Side-chain recognition between a minibinder and a Leucothrix HPt domain-containing protein

Target, an HPt domain-containing protein from Leucothrix (possibly one domain of it): MDDLLDTATFDGMKELLEDEFPSFLEMFFSENQDALDRIKTGLSDSNADEIRAAAHNLKSSTGYLGAMKLSELAKHMEEKAAAGDISGLDSVYTQAQTMLDTIKTQVS

Starting minibinder: MSEEEREEAELLRELKEEVLRELAKSKDKKGTGRRALARIRERRPHISKKVLYDLLKYVVHVLIN

Structure prediction before any mutation:
Amino acid sequence: MDDLLDTATFDGMKELLEDEFPSFLEMFFSENQDALDRIKTGLSDSNADEIRAAAHNLKSSTGYLGAMKLSELAKHMEEKAAAGDISGLDSVYTQAQTMLDTIKTQVS
Amino acid sequence: MSEEEREEAELLRELKEEVLRELAKSKDKKGTGRRALARIRERRPHISKKVLYDLLKYVVHVLIN
């Protein structure tokens, strides 16, 4: 079983969405890349509220599709940012970006 | 919330309900989901990408998870 997005879920999405699957993936990756970019900007600006809001969006979107390791990283960033503590989140952000990139490679 | 946003939220709710009603009638959930989505796209060829994407996320969540 794949740690990031299991094969059964991926195959089920392909079967369900047929012709819409490429467009769905494009929008999924665009939405989640936007959230990661906002987290990166928030880290650069020390803007905890922006990190929290963007991490919330990333958590929700990836959770809908069962990308649960990525969703858990997003939840961690959301919780830390909500507490006003952004220390160490550069590393977590980098892990999250790597996970999204890996998922993208898997489904391409 | 603008009037356009309200109208899109209502449309999304109606489309979700339509899909759920079709699923309740069928033992072939994924096939029924595919056909319902196809009918909605054919009936509404100008549906906004956002509404369609939100509908697809919902249907994937309900049927695949």

All structures and outcomes described here were computed, and none was measured by experiment.

1. For R34L, in the binder's second helix, the predicted verdict on binding was strongly unfavorable. R34 had rested against target L16 and E18 and formed a salt bridge with E18, a loop residue. With leucine, the binder could not be placed reliably on the target. Leucine is shorter and uncharged, so the loss of the ion pair was a plausible cause. The starting sequence remained the working design.

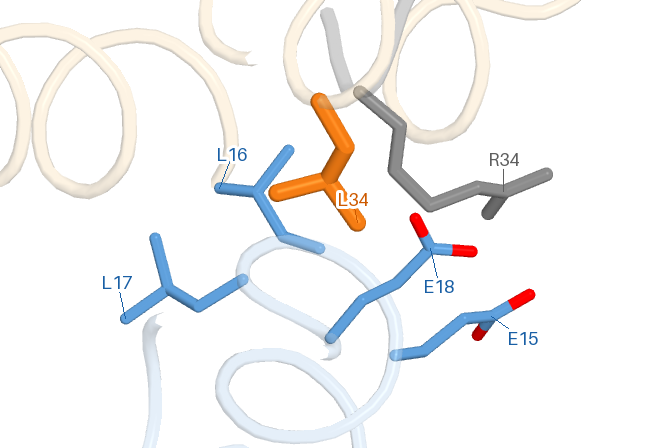
R34L is shown near target E15, L16, L17 and E18, with the variant laid onto the earlier pose, the old side chain in gray, the new one in orange and target residues in blue. Each close-up shows one of several predicted models, with close polar atoms joined by dashes; some don't hold up in repeat predictions, and the text doesn't count them.

2. When N65V was introduced into the working design, predicted binding improved. N65, the binder's last residue, lay just beyond the third helix and had hydrogen-bonded to the backbone of target Y64. Valine gave up that bond and settled against target L65. A nonpolar contact may have been worth more here than a hydrogen bond at a chain end, where water competes readily. This candidate became the working design.

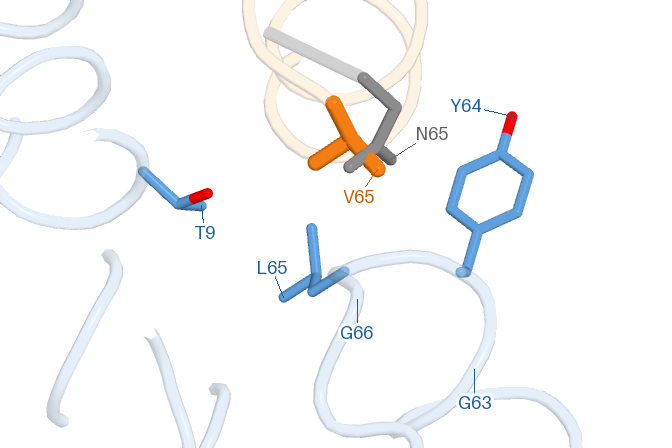
N65V is shown with target T9, G63, Y64, L65 and G66.

3. The next candidate carried R34Y, which was predicted to worsen binding greatly. The arginine's contact with target L16 and its salt bridge to E18 gave way to a model with no dependable binding arrangement. Tyrosine offers bulk and a hydroxyl group but no positive charge. Together with the leucine result, this suggested that size or hydrogen-bonding ability could not replace a flexible cation. R34 was retained.

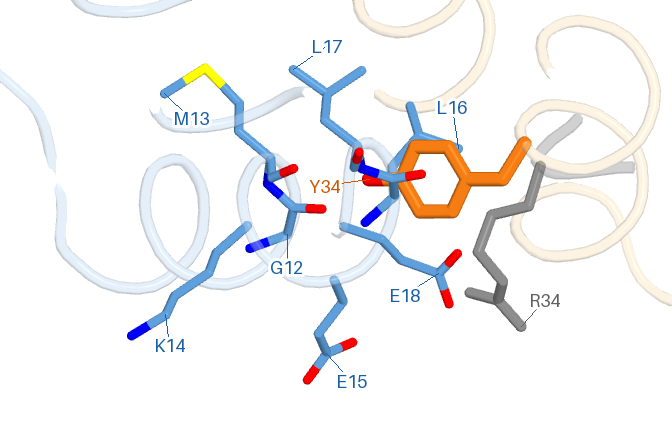
R34Y is shown on the earlier design's pose, with target residues G12 through E18.

4. For this binder, K57E in the third helix severely hindered predicted binding. K57 had touched target F24 and Y64 and paired with E31, whereas glutamate kept only the Y64 contact, and the binder moved. Binder L37 reached target L16, and binder Y53 and D54 engaged target Y64, but binder Y53, L56 and V60 lost target F28, F24 and L17, respectively. Replacing attraction to E31 with repulsion probably drove the rearrangement. The edit was discarded.

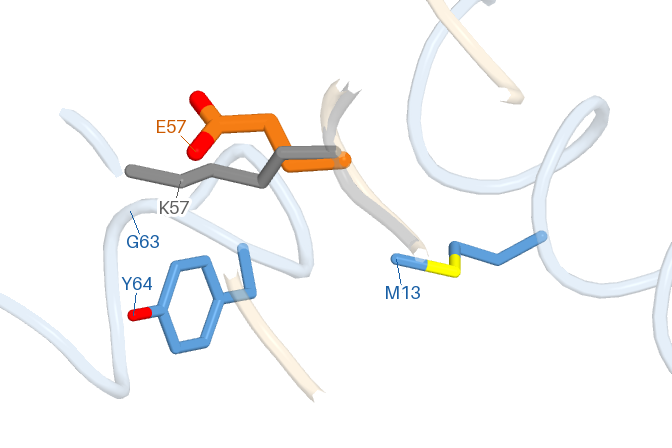
K57E is shown with target M13, G63 and Y64, the old binder laid onto the new pose.

5. With K49I, also in the third helix, the computed verdict was strongly unfavorable. K49 had only grazed target M27, yet the isoleucine candidate yielded no trustworthy placement on the target. So faint a contact did not explain so large an effect, although it showed that a residue at the margin is not always free to change. The working design kept K49.

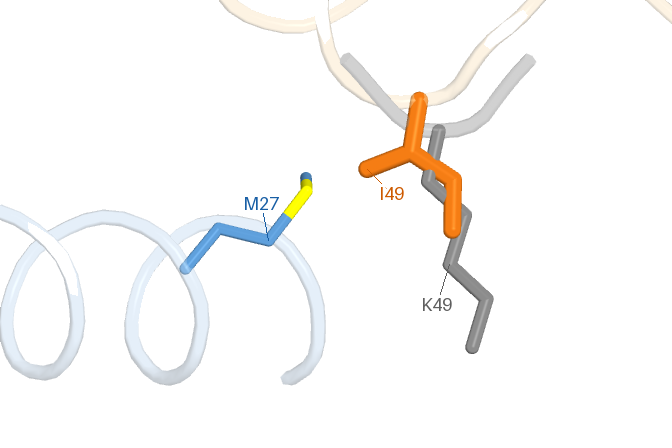
K49I is shown beside target M27.

6. When Y53N entered the binder's third helix, predicted binding declined. The tyrosine had lain against F24, M27, F28 and E31 on a target helix, with a hydrogen bond to E31. Asparagine reached only M27. Its small amide apparently could neither cover the aromatic patch nor span the distance to the carboxylate, both of which a phenolic side chain can do. Y53 stayed.

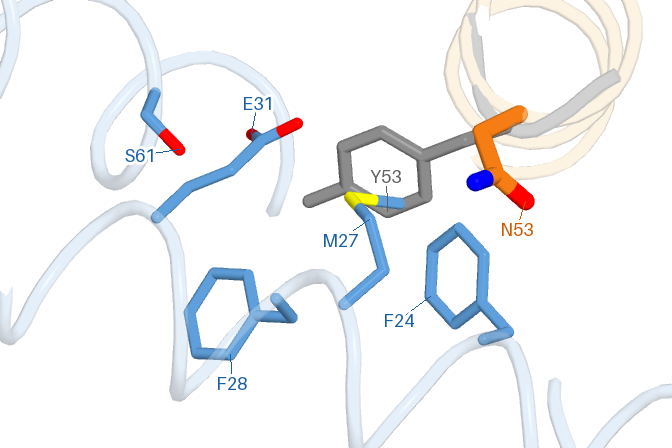
Y53N is shown with target F24, M27, F28, E31 and S61.

7. L63V, near the end of the third helix, was predicted to improve binding. Both leucine and valine touched target L16. Elsewhere, binder R34 lost contact with target L16, and binder K57 with target F24. These changes gave no clear reason for the gain, though the longer side chain was evidently unnecessary for reaching L16. The edit joined N65V in the working design.

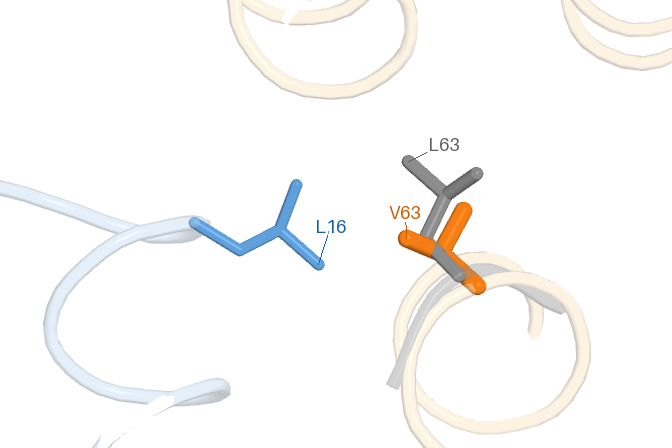
L63V is shown beside target L16.

8. The neighboring edit I64L was essentially neutral for predicted binding. Isoleucine had met T9, G12 and L16 along one target helix, and leucine exchanged T9 for M13. New contacts also joined binder K30, R34 and V65 to target E15, L16 and G66, respectively, without a net benefit. The surface around G12, which has no side chain, seemed to accommodate either aliphatic isomer. The working design kept I64.

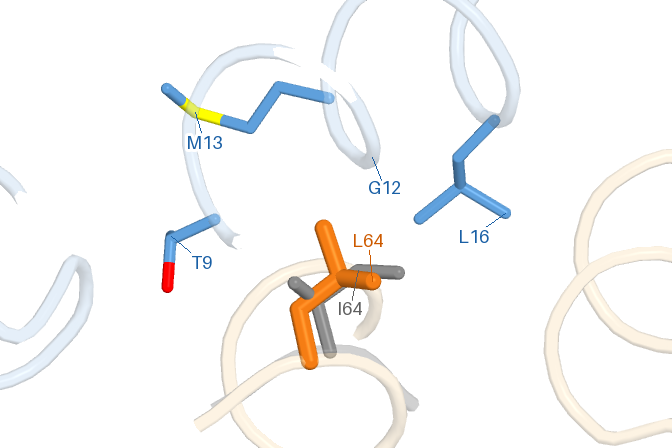
I64L is shown with target T9, G12, M13 and L16.

9. For V60I, in the third helix, the predicted verdict was neutral. V60 sat against a nonpolar cluster of target M13, L17 and L65, and isoleucine preserved these contacts while extending to F24. Binder K57 traded target Y64 for F24, and binder V65 reached target G66. The cluster appeared to have room for the extra carbon without rewarding it, and the edit was not carried forward.

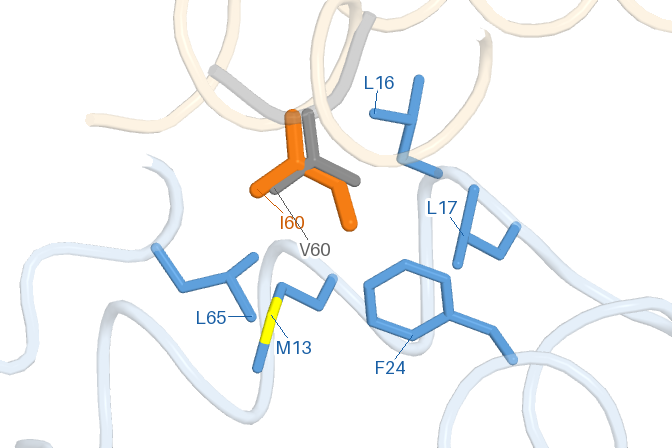
V60I is shown with target M13, L16, L17, F24 and L65.

10. When V63A was introduced, predicted binding held roughly steady. Valine had touched target L16, while alanine made no persistent contact with the target. Binder K30 gained target G12, and binder V65 gained target G66. Since both valine and alanine served where leucine had done less well, position 63 seemed to favor a small residue and to depend little on its own contact with L16. V63 remained.

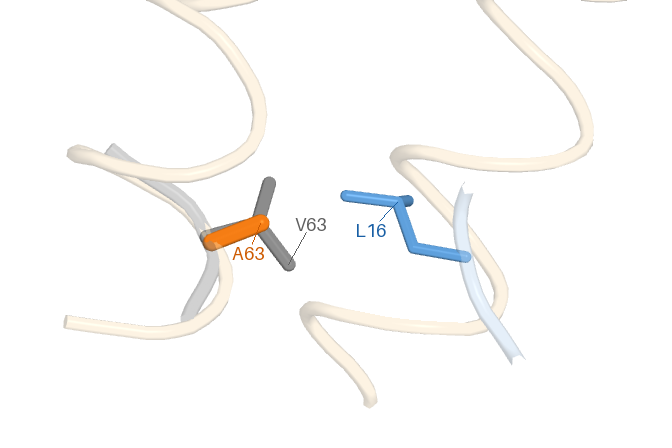
V63A is shown beside target L16.

11. K57E, now tested with V63 in place, was predicted to worsen binding greatly. The salt bridge to target E31 vanished, leaving only the contact with target Y64, and the binder again changed position. Binder Y53 lost target F28 and E31, including its hydrogen bond. New contacts from binder Y53, L56 and V60 to target Y64, M13 and G12, respectively, did not compensate. The repetition supported the inference that a negative charge was ill suited beside E31, and K57 was kept.

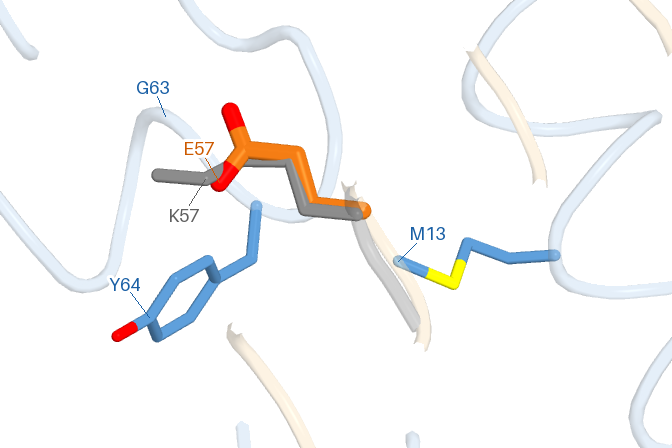
K57E is shown with target M13, G63 and Y64, the old binder superposed on the new pose.

12. For this binder, L56Q in the third helix helped predicted binding. Leucine had contacted target L17, E20 and F24, and glutamine kept L17 and F24 while leaving E20. Target L16 regained binder R34 and lost binder I64. Glutamine's methylenes can lie against nonpolar groups while its amide stays hydrated, which may have suited this border between hydrophobic and acidic surface. No new hydrogen bond accounted for the gain. The candidate became the working design.

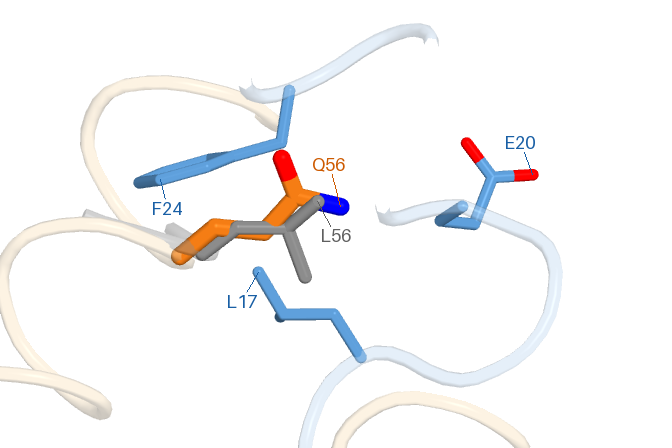
L56Q is shown with target L17, E20 and F24.

13. For the reversion V65N, the computed verdict was neutral. Valine had rested on target L65 and G66, whereas asparagine hydrogen-bonded to target T9 and the backbone of target Y64. Binder H61 lost its own bond to that backbone, and binder I64 gained target M13 and L16. The earlier advantage of valine thus appeared to depend on context, perhaps because asparagine now also reached T9. The working design retained V65.

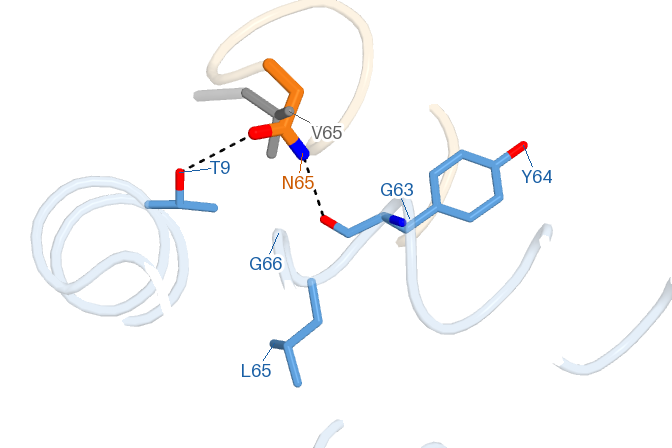
V65N is shown with target T9, G63, Y64, L65 and G66.

14. When V60I was introduced into the working design that now carried Q56, predicted binding held steady. Valine had contacted target M13, L16, L17 and L65. Isoleucine kept M13 and L65 and reached F24, but left L16 and L17. One set of nonpolar contacts seemed simply to replace another, consistent with a site that accepted either β-branched residue. V60 stayed.

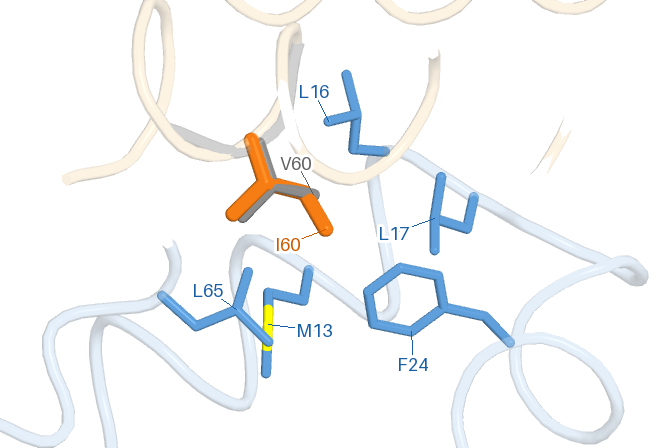
V60I is shown among target M13, L16, L17, F24 and L65.

15. K30I, in the binder's second helix, was predicted to leave binding about the same. Lysine had formed a salt bridge with target E15, and isoleucine instead lay against E15 and L16. The nonpolar contact may have offset the lost ion pair, or that pair may have contributed little. Unlike position 34, this position tolerated an uncharged side chain. The edit was not adopted.

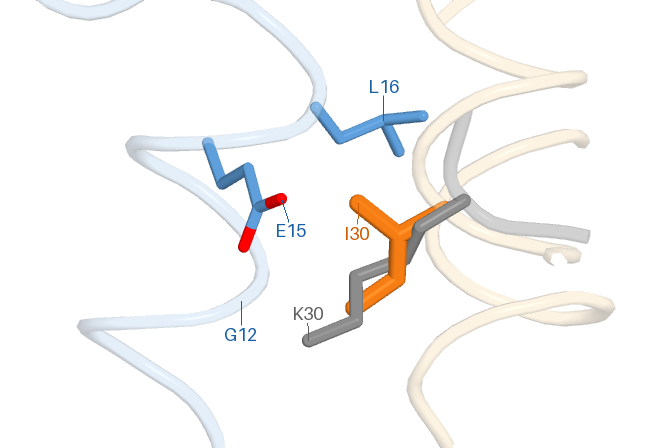
K30I is shown with target G12, E15 and L16.

16. For this binder, R34K was roughly neutral in predicted binding. Arginine had touched target L16 and paired with E18, while lysine lay against E15 and E18 without a defined salt bridge. Set beside the leucine and tyrosine candidates, this suggested that a flexible positive charge near the acidic residues mattered more than the exact geometry of the ion pair. R34 remained in the working design.

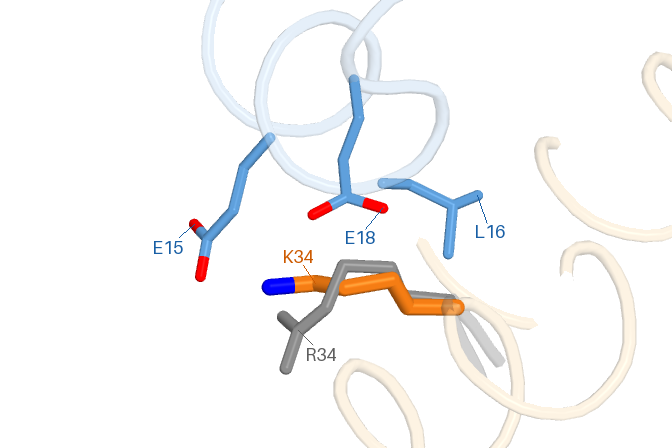
R34K is shown with target E15, L16 and E18.

17. For K57Y, the predicted verdict was strongly unfavorable. Lysine had touched target F24 and paired with E31, but tyrosine met target T9, L65 and G66 in a displaced complex. Binder R34 exchanged its packing against target L16 for hydrogen bonds to the E15 and L16 backbone, and binder L37 reached L16. Binder R41 and Y53 lost target E20 and F28, respectively. Losing the positive charge while adding a bulky ring probably unsettled the original arrangement. The edit was discarded.

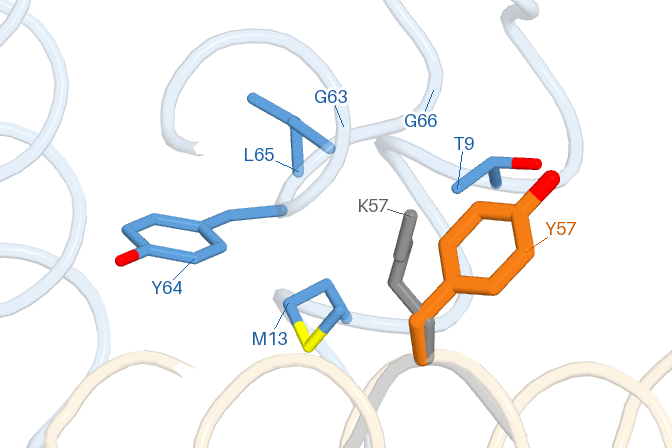
K57Y is shown with target T9, M13, G63, Y64, L65 and G66, the old binder laid onto the new pose.

18. When I64Y was introduced into the binder, predicted binding declined. Isoleucine had rested on target T9 and G12, and tyrosine lay on G12 and L16. Binder L37 gained target L16, while binder K30 lost its salt bridge to target E15. Because both the T9 contact and that bridge had been dispensable in other candidates, a poor fit of the large, polar-tipped ring against the target helix seemed the likelier cause. I64 was retained.

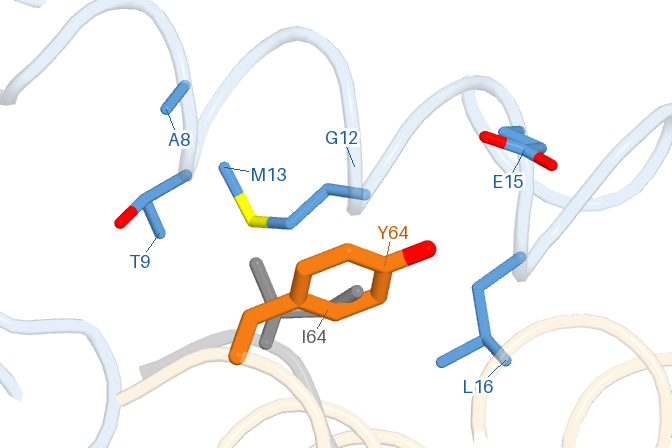
I64Y is shown with target A8, T9, G12, M13, E15 and L16.

19. K57F was predicted to worsen binding, though less severely than glutamate or tyrosine at that position. Phenylalanine kept the lysine's contact with target F24 and added target S61, Y64 and L65. However, the salt bridge to target E31 disappeared, as did the hydrogen bond from binder Y53 to E31. Broader packing apparently could not repay the loss of those polar partners. Every replacement tried for K57 had removed its positive charge and lowered predicted binding, and the lysine stayed.

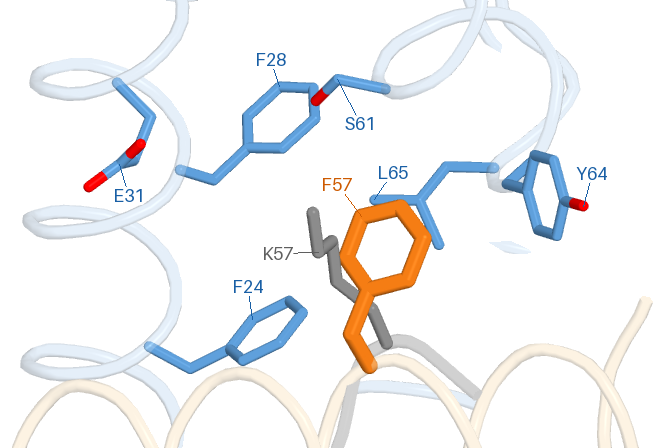
K57F is shown with target F24, F28, E31, S61, Y64 and L65.

The best design overall carried L56Q, L63V and N65V. It was predicted to bind far better than the starting minibinder, and its interface was modelled with confidence.

Final minibinder: MSEEEREEAELLRELKEEVLRELAKSKDKKGTGRRALARIRERRPHISKKVLYDLQKYVVHVVIV

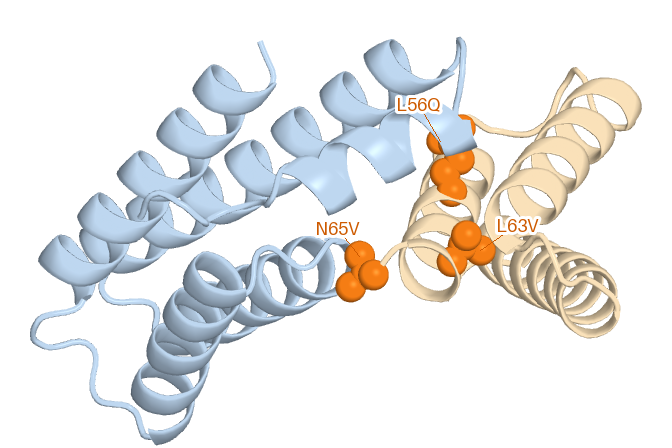
The whole final complex is shown with the target in pale blue, the binder in pale orange and the side chains that differ from the start as orange spheres.

Against this target, the predictions favored a binder that covered a nonpolar surface and placed positive charges by the acidic residues around it. The clearest preferences were for arginine or lysine at binder position 34, near target E18, and lysine at 57, paired with target E31. Tyrosine at 53 covered target F24, M27 and F28 while also hydrogen-bonding to E31. Valine or isoleucine at binder position 60 suited the cluster around target M13 and L65, and isoleucine or leucine at 64 suited the helix surface at target G12.

At the edges, the predictions favored glutamine over leucine at binder position 56 and a small residue, valine or alanine, at 63. Position 30 accepted lysine or isoleucine, and valine at 65 was preferred to asparagine in only one of the backgrounds tested. Binder R41 and H61 contacted target E20 and Y64, respectively, but were never varied. The predictions disfavored uncharged residues at binder position 34, acidic or aromatic residues at 57, a short amide at 53, tyrosine at 64 and, for reasons the contacts did not reveal, isoleucine at 49.